# Substitution by substitution: an antibody Fv against phosphoribosyl-AMP cyclohydrolase

Target, a bacterial phosphoribosyl-AMP cyclohydrolase: MTTDPIEPKCREQGSEFLPKFDSNGLLSAVVTHAETAEVLMVAFMDREALDATIASGEAHFHSRSRGRLWKKGESSGHVLKVAEIGVDCDQDALVLRCHPQGPTCHTGAASCFYRRLEDGSLHRV

Starting antibody Fv: VH: EVQLVQSGAEVKKPGSSVKVSCKASGGNSSIGLVSWVRQAPGQGLEWMGVIIKLHNSTNYAQKFQGRVTITADESTSTAYMELSSLRSEDTAVYYCARLHDEAWFFDSWGQGTLVTVSS VL: NFMLTQPHSVSESPGKTVTISCTRSSGSITSSPVQWYQQRPGSAPTTVIYEDSNRPSGVPDRFSGSIDSSSNSASLTISGLKTEDEADYYCQSDETKTDIIVFGGGTKLTVL

Structure prediction before any mutation:
Amino acid sequence: MTTDPIEPKCREQGSEFLPKFDSNGLLSAVVTHAETAEVLMVAFMDREALDATIASGEAHFHSRSRGRLWKKGESSGHVLKVAEIGVDCDQDALVLRCHPQGPTCHTGAASCFYRRLEDGSLHRV
Amino acid sequence: EVQLVQSGAEVKKPGSSVKVSCKASGGNSSIGLVSWVRQAPGQGLEWMGVIIKLHNSTNYAQKFQGRVTITADESTSTAYMELSSLRSEDTAVYYCARLHDEAWFFDSWGQGTLVTVSS
Amino acid sequence: NFMLTQPHSVSESPGKTVTISCTRSSGSITSSPVQWYQQRPGSAPTTVIYEDSNRPSGVPDRFSGSIDSSSNSASLTISGLKTEDEADYYCQSDETKTDIIVFGGGTKLTVL
């Protein structure tokens, strides 16, 4: 017996956007570069962040550490302009295909994935 | 690069109010995430509060609750801090500072505004 | 809420290395990022370290930041000291979820 009020086949086979938030009210969002498909960052969205992203066309997230809405690039100007929103099969994760307006990582890197795990240690790529 | 330019020095009497302005210009002139920090003569930095326009919210240090009001006007790229019921110990340099949206460090500081409270 | 404790003053000779500590009174130093600001007399503060160990553009690499979980502290290290490094230094962190910002009491660095 499932506690999800929406049957899995409705999300997986239908055409209705029915995002599935976890018990904390969150879903995962993977940000990719719209031209290269490079993964730029991974963050989380609640309903408020998702709605703000759709309404503005610029990526908003939920900060788990601060418990509030956060707009990527609000102060720096390095916003993520959303070109496309991909939805995974059970609608509990999103891919945001974006045109970044500057470095995505606050360290100045184009991507927050600037290190690779090799033999138990991190190495810059 | 953004620059934060504050209003000029003020001399006030005890019991009055002061309102200091902070205008962002240059690069990204967003004023949606601004704190106010003061520094009494010879003393350290003292955080007063923050405005977060994305949430229509403010949050104040307990010491200043009920006396401080922080506002922002995005159409003029200007933030304001008003401190009421002034006392002599409120004599200080008042700084506005903009928080980086992701990292929450102060990435820009105003030049400071001296407020002197004397009878 | 927590406090950040810094030594009141430190001094060292030009060319040498100094370390300024910043100890958190309650909760873990690792629960929020630590920033460091430099303030020269008569001037507004400027950022020298953000998020524990990152330098903003234009800050010399002789400035470095670190975290020591075992002592519940952050440190600012300045190597190759120059007379222009003489300033007050403040650490800063915040309470997660409440948006309360906390400054250390400040450290006066004298370069002899």

The target site combines strand residues (His60 and Gly67 to Lys71) with loop segments (Arg64 to Arg66, Lys72 to His78, and His106 with Thr107). Antibody residues carry the prefix H: for the heavy chain or L: for the light chain, and target residues have none. Numbering is sequential along each chain.

At the start, L:Asp94 and L:Asp99 form salt bridges with Arg66 and Arg68, respectively. CDR-H2 lies against the strand around Leu69, while CDR-H1 and CDR-H3 hydrogen-bond to the loop around Ser75. Every structure and binding outcome here comes from computation rather than experiment. Each step modifies the template, the best design so far, and only a predicted improvement replaces it.

## The Ser65 loop and the Leu69 strand

Step 1 changes L:threonine 96 to lysine. Predicted binding outlook: likely neutral. In CDR-L3, the threonine only grazes Ser65, whereas the longer lysine rests against Ser65 and Arg66. H:Glu102 also gains packing against Lys72. The extra contact brings no clear benefit, and the template stays.

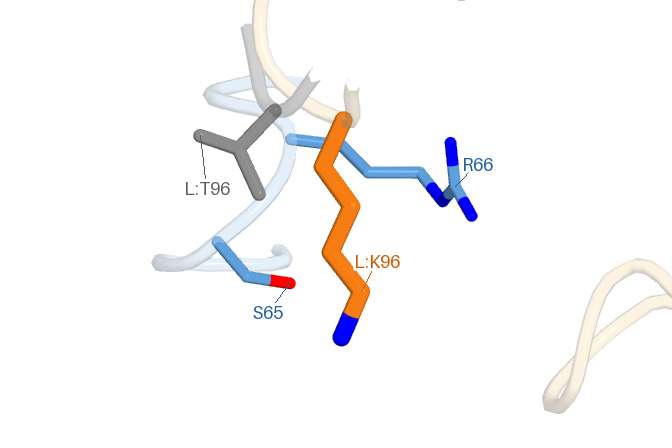
L:threonine 96 to lysine beside Ser65 and Arg66, with the old side chain gray, the new one orange and target residues blue. Each close-up shows one of several predicted models, with close polar atoms joined by dashes; only those that persist from model to model count as bonds in the text.

Step 2 combines H:leucine 54 to isoleucine with H:tryptophan 104 to phenylalanine. Under this pair, predicted binding is essentially unaffected. In CDR-H2, the leucine touches Leu69, Trp70 and Lys71, but isoleucine reaches only Leu69. In CDR-H3, the smaller ring keeps Arg66 and lets go of Arg68. H:Asp101 also loses its hydrogen bond to the Glu74 backbone. These losses appear tolerable, but neither substitution is kept.

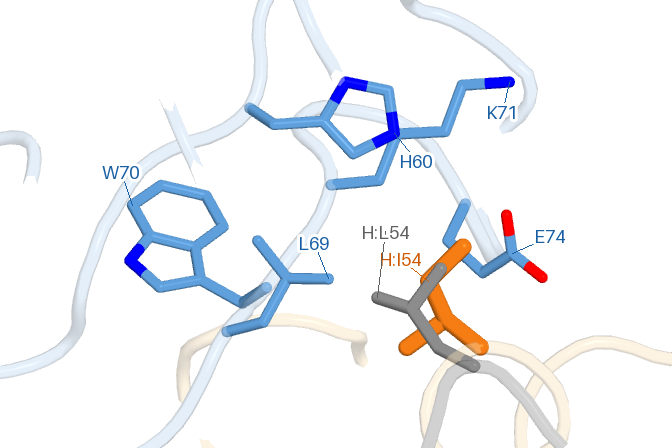
H:leucine 54 to isoleucine, with Leu69, Trp70 and Lys71.

Step 3 takes H:leucine 54 to phenylalanine and H:leucine 99 to threonine. Put simply, the pair is predicted to make the antibody stick less tightly. In the template, H:Leu54 covers Leu69 to Lys71, and H:Leu99 in CDR-H3 bonds to Ser75 through its own backbone. The variant cannot be placed reliably, so its contacts are unknown. The ring may crowd the strand, or the branched threonine may disturb CDR-H3, and this step cannot separate the two.

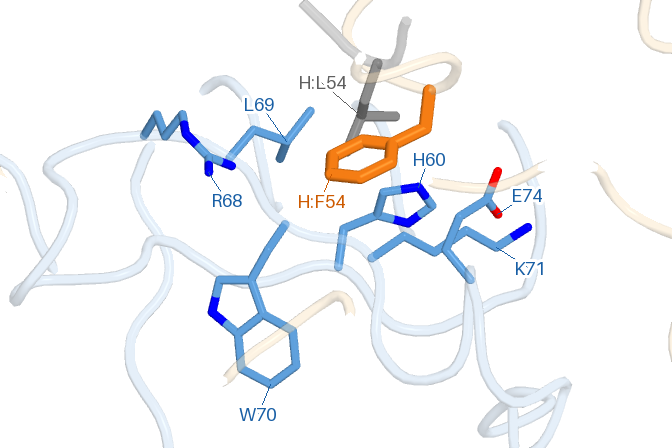
H:leucine 54 to phenylalanine, with His60 and the strand from Arg68 to Lys71.

## CDR-H1 and CDR-H2, from Arg68 to Ser75

Step 4 evaluates H:serine 30 to arginine; the computed verdict is inconsequential. This CDR-H1 serine just brushes Glu74, while arginine brings a positive charge close to Lys71. Elsewhere, H:Leu33 gains contact with Glu74, and the backbones of H:Leu33 and H:Leu54 bond to Ser75 and Glu74, respectively. Repulsion between like charges may offset those gains. Serine stays.

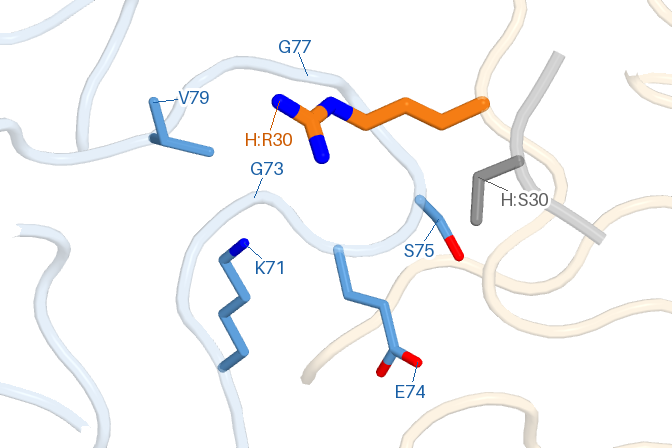
H:serine 30 to arginine, with Lys71, Glu74 and Ser75.

Step 5 pairs H:leucine 54 to valine with H:leucine 99 to tyrosine. The modelled binding outlook is likely neutral. Valine keeps Leu69 and trades Trp70 and Lys71 for Glu74. Tyrosine preserves the bond to Ser75, which uses the antibody's backbone rather than its side chain. H:Glu102 gains packing on Lys72, and H:His55 loses both its packing and its hydrogen bond with Leu69. The template is unchanged.

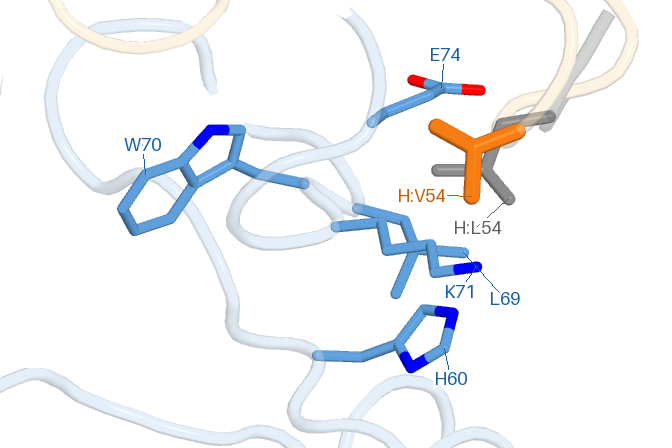
H:leucine 54 to valine, with Leu69, Trp70, Lys71 and Glu74.

Step 6 changes H:histidine 55 to leucine. Under this substitution, predicted binding is better. The histidine lies against Arg68 and Leu69 and bonds to the Leu69 backbone; leucine retains only the Arg68 contact in this model. The contacts alone do not explain the gain. Perhaps leucine suits the hydrocarbon stem of arginine and costs less to remove from water than a polar ring. H:Leu55 enters the template.

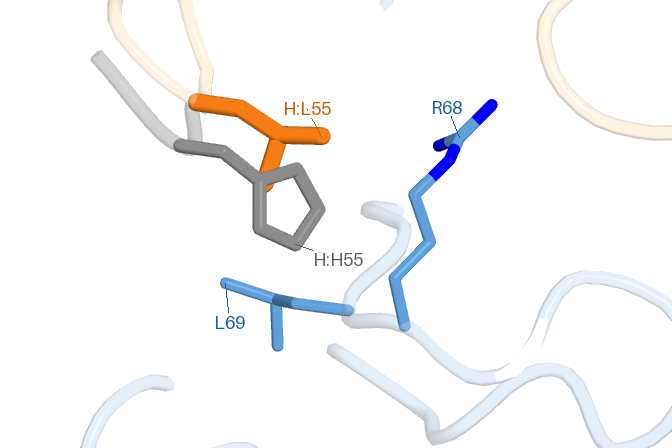
H:histidine 55 to leucine, beside Arg68 and Leu69.

Step 7 takes H:leucine 55 to phenylalanine. Put simply, this is expected to make the antibody stick far less tightly. Leucine sits against Arg68, but with phenylalanine no dependable binding arrangement emerges. Since leucine outperforms both histidine and phenylalanine, the position may prefer an aliphatic shape to a flat ring. Leucine stays.

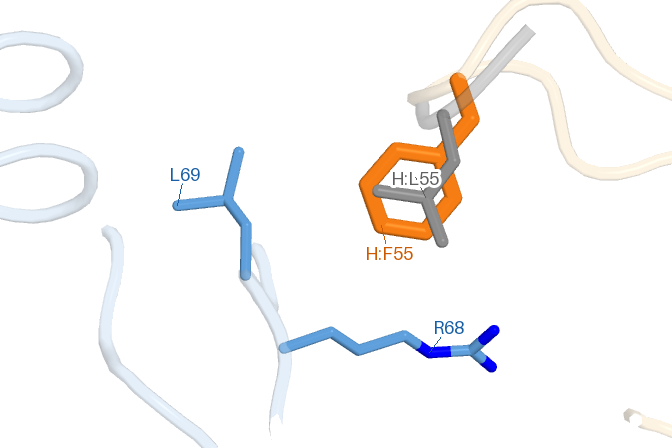
H:leucine 55 to phenylalanine, beside Arg68 and Leu69.

## The loops bearing Arg66, Ser76 and His106

Step 8 tests H:tryptophan 104 to phenylalanine alone; the predicted verdict is inconsequential. In this template either ring rests on Arg66, suggesting that the smaller one suffices. Hydrogen bonds to the target backbone disappear, from H:Ser30 to Glu74 and from H:Asp101 to Glu74 and Ser75, without an evident penalty. Tryptophan remains.

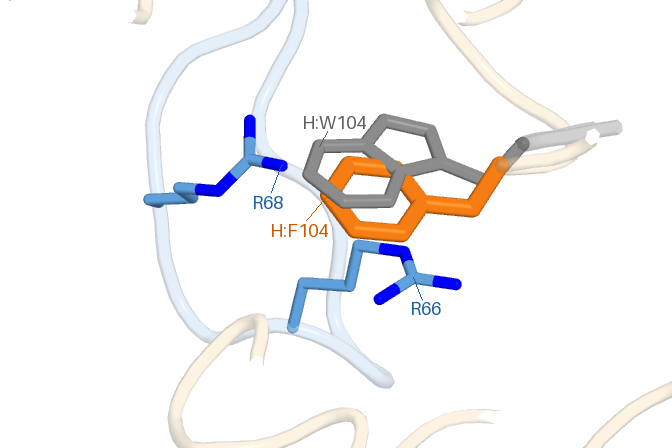
H:tryptophan 104 to phenylalanine, with Arg66 and Arg68.

Step 9 combines H:histidine 100 to phenylalanine with L:threonine 96 to isoleucine. Predicted binding outlook: likely positive. In CDR-H3, phenylalanine keeps the histidine's contact with His106 and adds Ser76. Isoleucine replaces the threonine's hydrogen bond to the Ser65 backbone with packing, and still touches Arg66. H:Asp101 gains bonds to the backbone and side chain of Ser76 but loses its bond to Gly73, and H:Glu102 loses its salt bridge with Lys72. A closer fit around Ser76 may help, though neither substitution can be credited alone. Both enter the template.

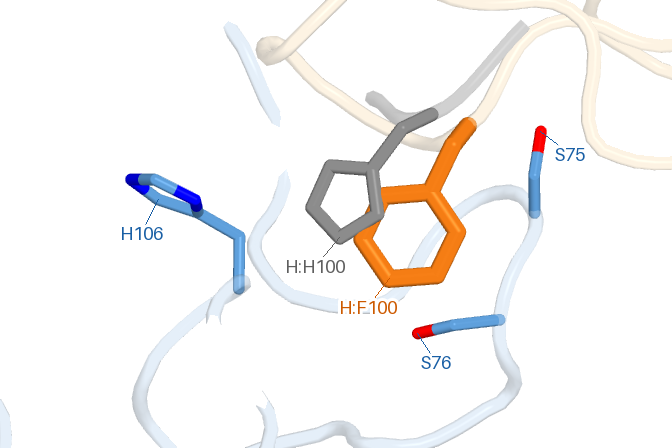
H:histidine 100 to phenylalanine, with Ser75, Ser76 and His106.

Step 10 changes H:serine 30 to threonine. Under this substitution, computed binding is about the same. Serine now bonds to the Glu74 backbone; threonine, which also carries a hydroxyl, does likewise and reaches the Ser75 backbone too. An added hydrogen bond need not pay, since it may merely replace one to water. Serine is retained.

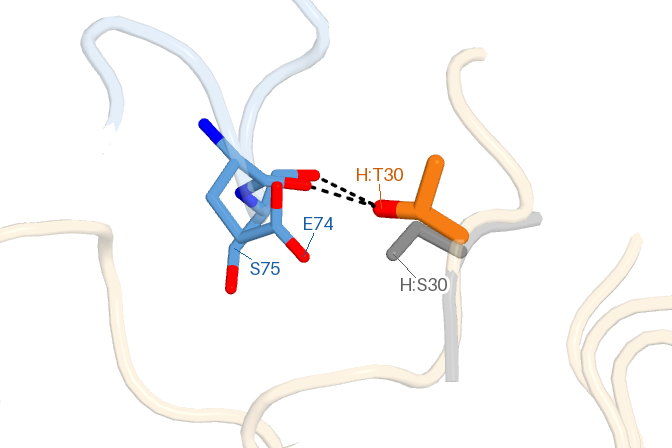
H:serine 30 to threonine, beside Glu74 and Ser75.

Step 11 takes L:isoleucine 96 to lysine. Put simply, this is predicted to make the antibody stick more tightly. Both side chains lie against Ser65 and Arg66, so the visible gains are elsewhere: L:Lys97 bonds to the Arg64 backbone, and H:Asp101 extends its hydrogen bonding with Ser75. Lysine makes no clear difference in step 1, so its benefit may depend on the intervening substitutions, or on replacing isoleucine rather than threonine. L:Lys96 joins the template.

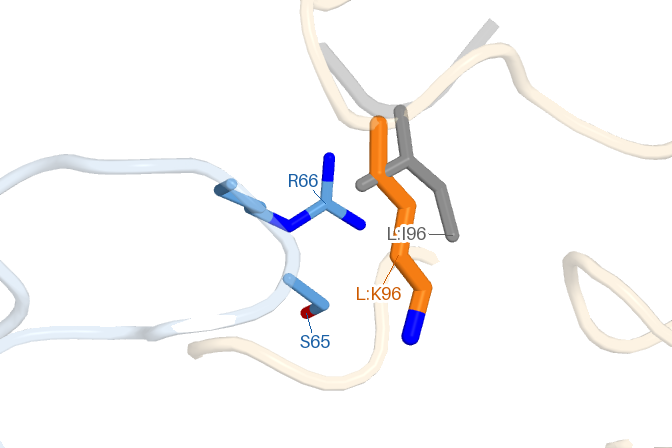
L:isoleucine 96 to lysine, beside Ser65 and Arg66.

## The Ser75 loop and neighbouring Trp70

Step 12 evaluates H:serine 30 to proline; the modelled verdict is inconsequential. Proline cannot donate a hydrogen bond and gives up the one to the Glu74 backbone, but it keeps contact with Ser75 and adds Gly77. H:Leu33 settles against Glu74 and Ser75, while H:Asn28 loses its bonds to the Ser75 and Ser76 backbone. New packing may balance lost bonding, and the template stands.

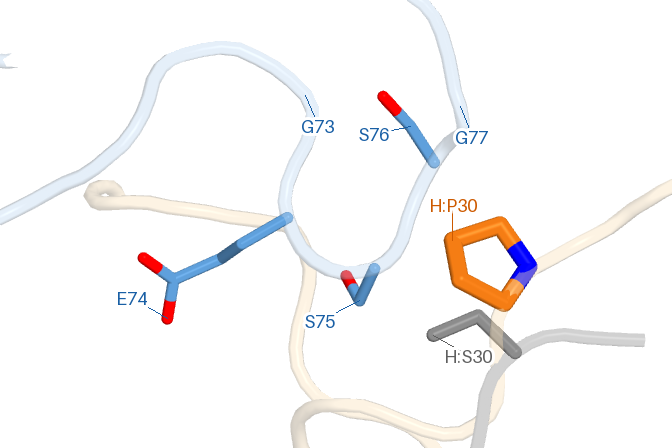
H:serine 30 to proline, with the loop from Gly73 to Gly77.

Step 13 pairs H:asparagine 28 to leucine with H:aspartate 101 to tyrosine. The predicted binding outlook is strongly negative. In the template, H:Asn28 bonds to the backbone of Ser75 and Ser76. H:Asp101 bonds to the backbone from Glu74 to Ser76 and to both serine side chains. The variant yields no trustworthy placement. Replacing these small polar groups with bulkier ones plausibly breaks that network, although either substitution could be responsible. Neither is kept.

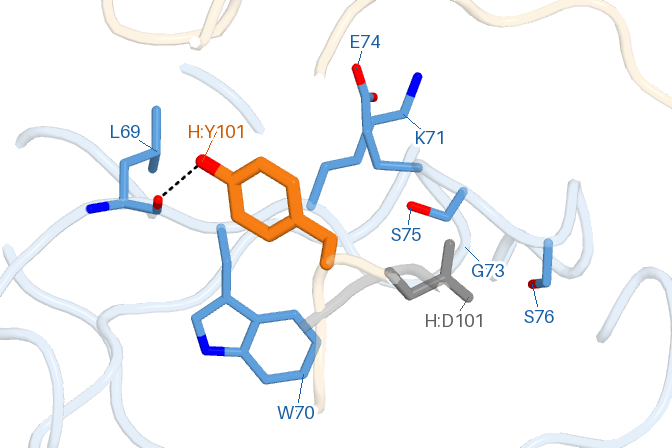
H:aspartate 101 to tyrosine, with Trp70 and the loop from Gly73 to Ser76.

Step 14 changes H:glutamate 102 to isoleucine. Under this substitution, expected binding is largely unaffected. The CDR-H3 glutamate touches only Trp70; isoleucine also reaches Ser63 and Arg66, and its backbone bonds to Arg66. H:Leu33 and H:Arg98 gain contacts with Ser75. However, H:Asp101 trades some Ser75 bonding for a bond to Gly73, and H:Ala103 leaves His106. The changes seem to cancel, and glutamate stays.

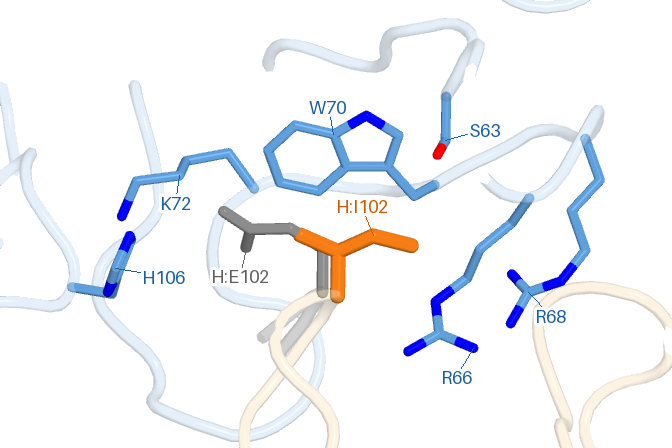
H:glutamate 102 to isoleucine, with Ser63, Arg66 and Trp70.

## The interface as a whole

The best design is the template from step 11, carrying H:Leu55, H:Phe100 and L:Lys96. It is predicted to bind far better than the starting Fv, with moderate confidence in the modelled interface.

Final sequence: VH: EVQLVQSGAEVKKPGSSVKVSCKASGGNSSIGLVSWVRQAPGQGLEWMGVIIKLLNSTNYAQKFQGRVTITADESTSTAYMELSSLRSEDTAVYYCARLFDEAWFFDSWGQGTLVTVSS VL: NFMLTQPHSVSESPGKTVTISCTRSSGSITSSPVQWYQQRPGSAPTTVIYEDSNRPSGVPDRFSGSIDSSSNSASLTISGLKTEDEADYYCQSDEKKTDIIVFGGGTKLTVL

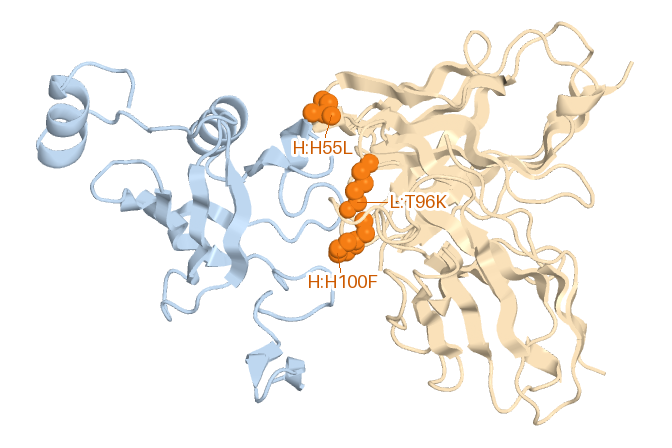
The final complex, with the target pale blue, the antibody pale orange and side chains that differ from the start as orange spheres.

The predictions favor small polar side chains against the Gly73 to Ser76 loop, namely H:Asp101 and H:Asn28, supported by H:Arg98 and the backbone of H:Leu99. Along the strand, they favor medium aliphatic residues, with H:Leu54 and H:Leu55 covering Arg68 to Lys71. H:Phe100 spans Ser76 and His106, though its contribution is never isolated, and lysine is preferred to isoleucine at L:96. The target's Arg66 meets an aromatic ring at H:104, and the acidic L:Asp94 and L:Asp99, both untested, complement the Arg66 and Arg68 patch.

The substitutions tried at H:30, H:102 and H:104 change little, even when they add contacts. The predictions argue against phenylalanine at H:55, against combining H:Phe54 with H:Thr99, and against replacing H:Asn28 and H:Asp101 together with bulkier, less polar residues.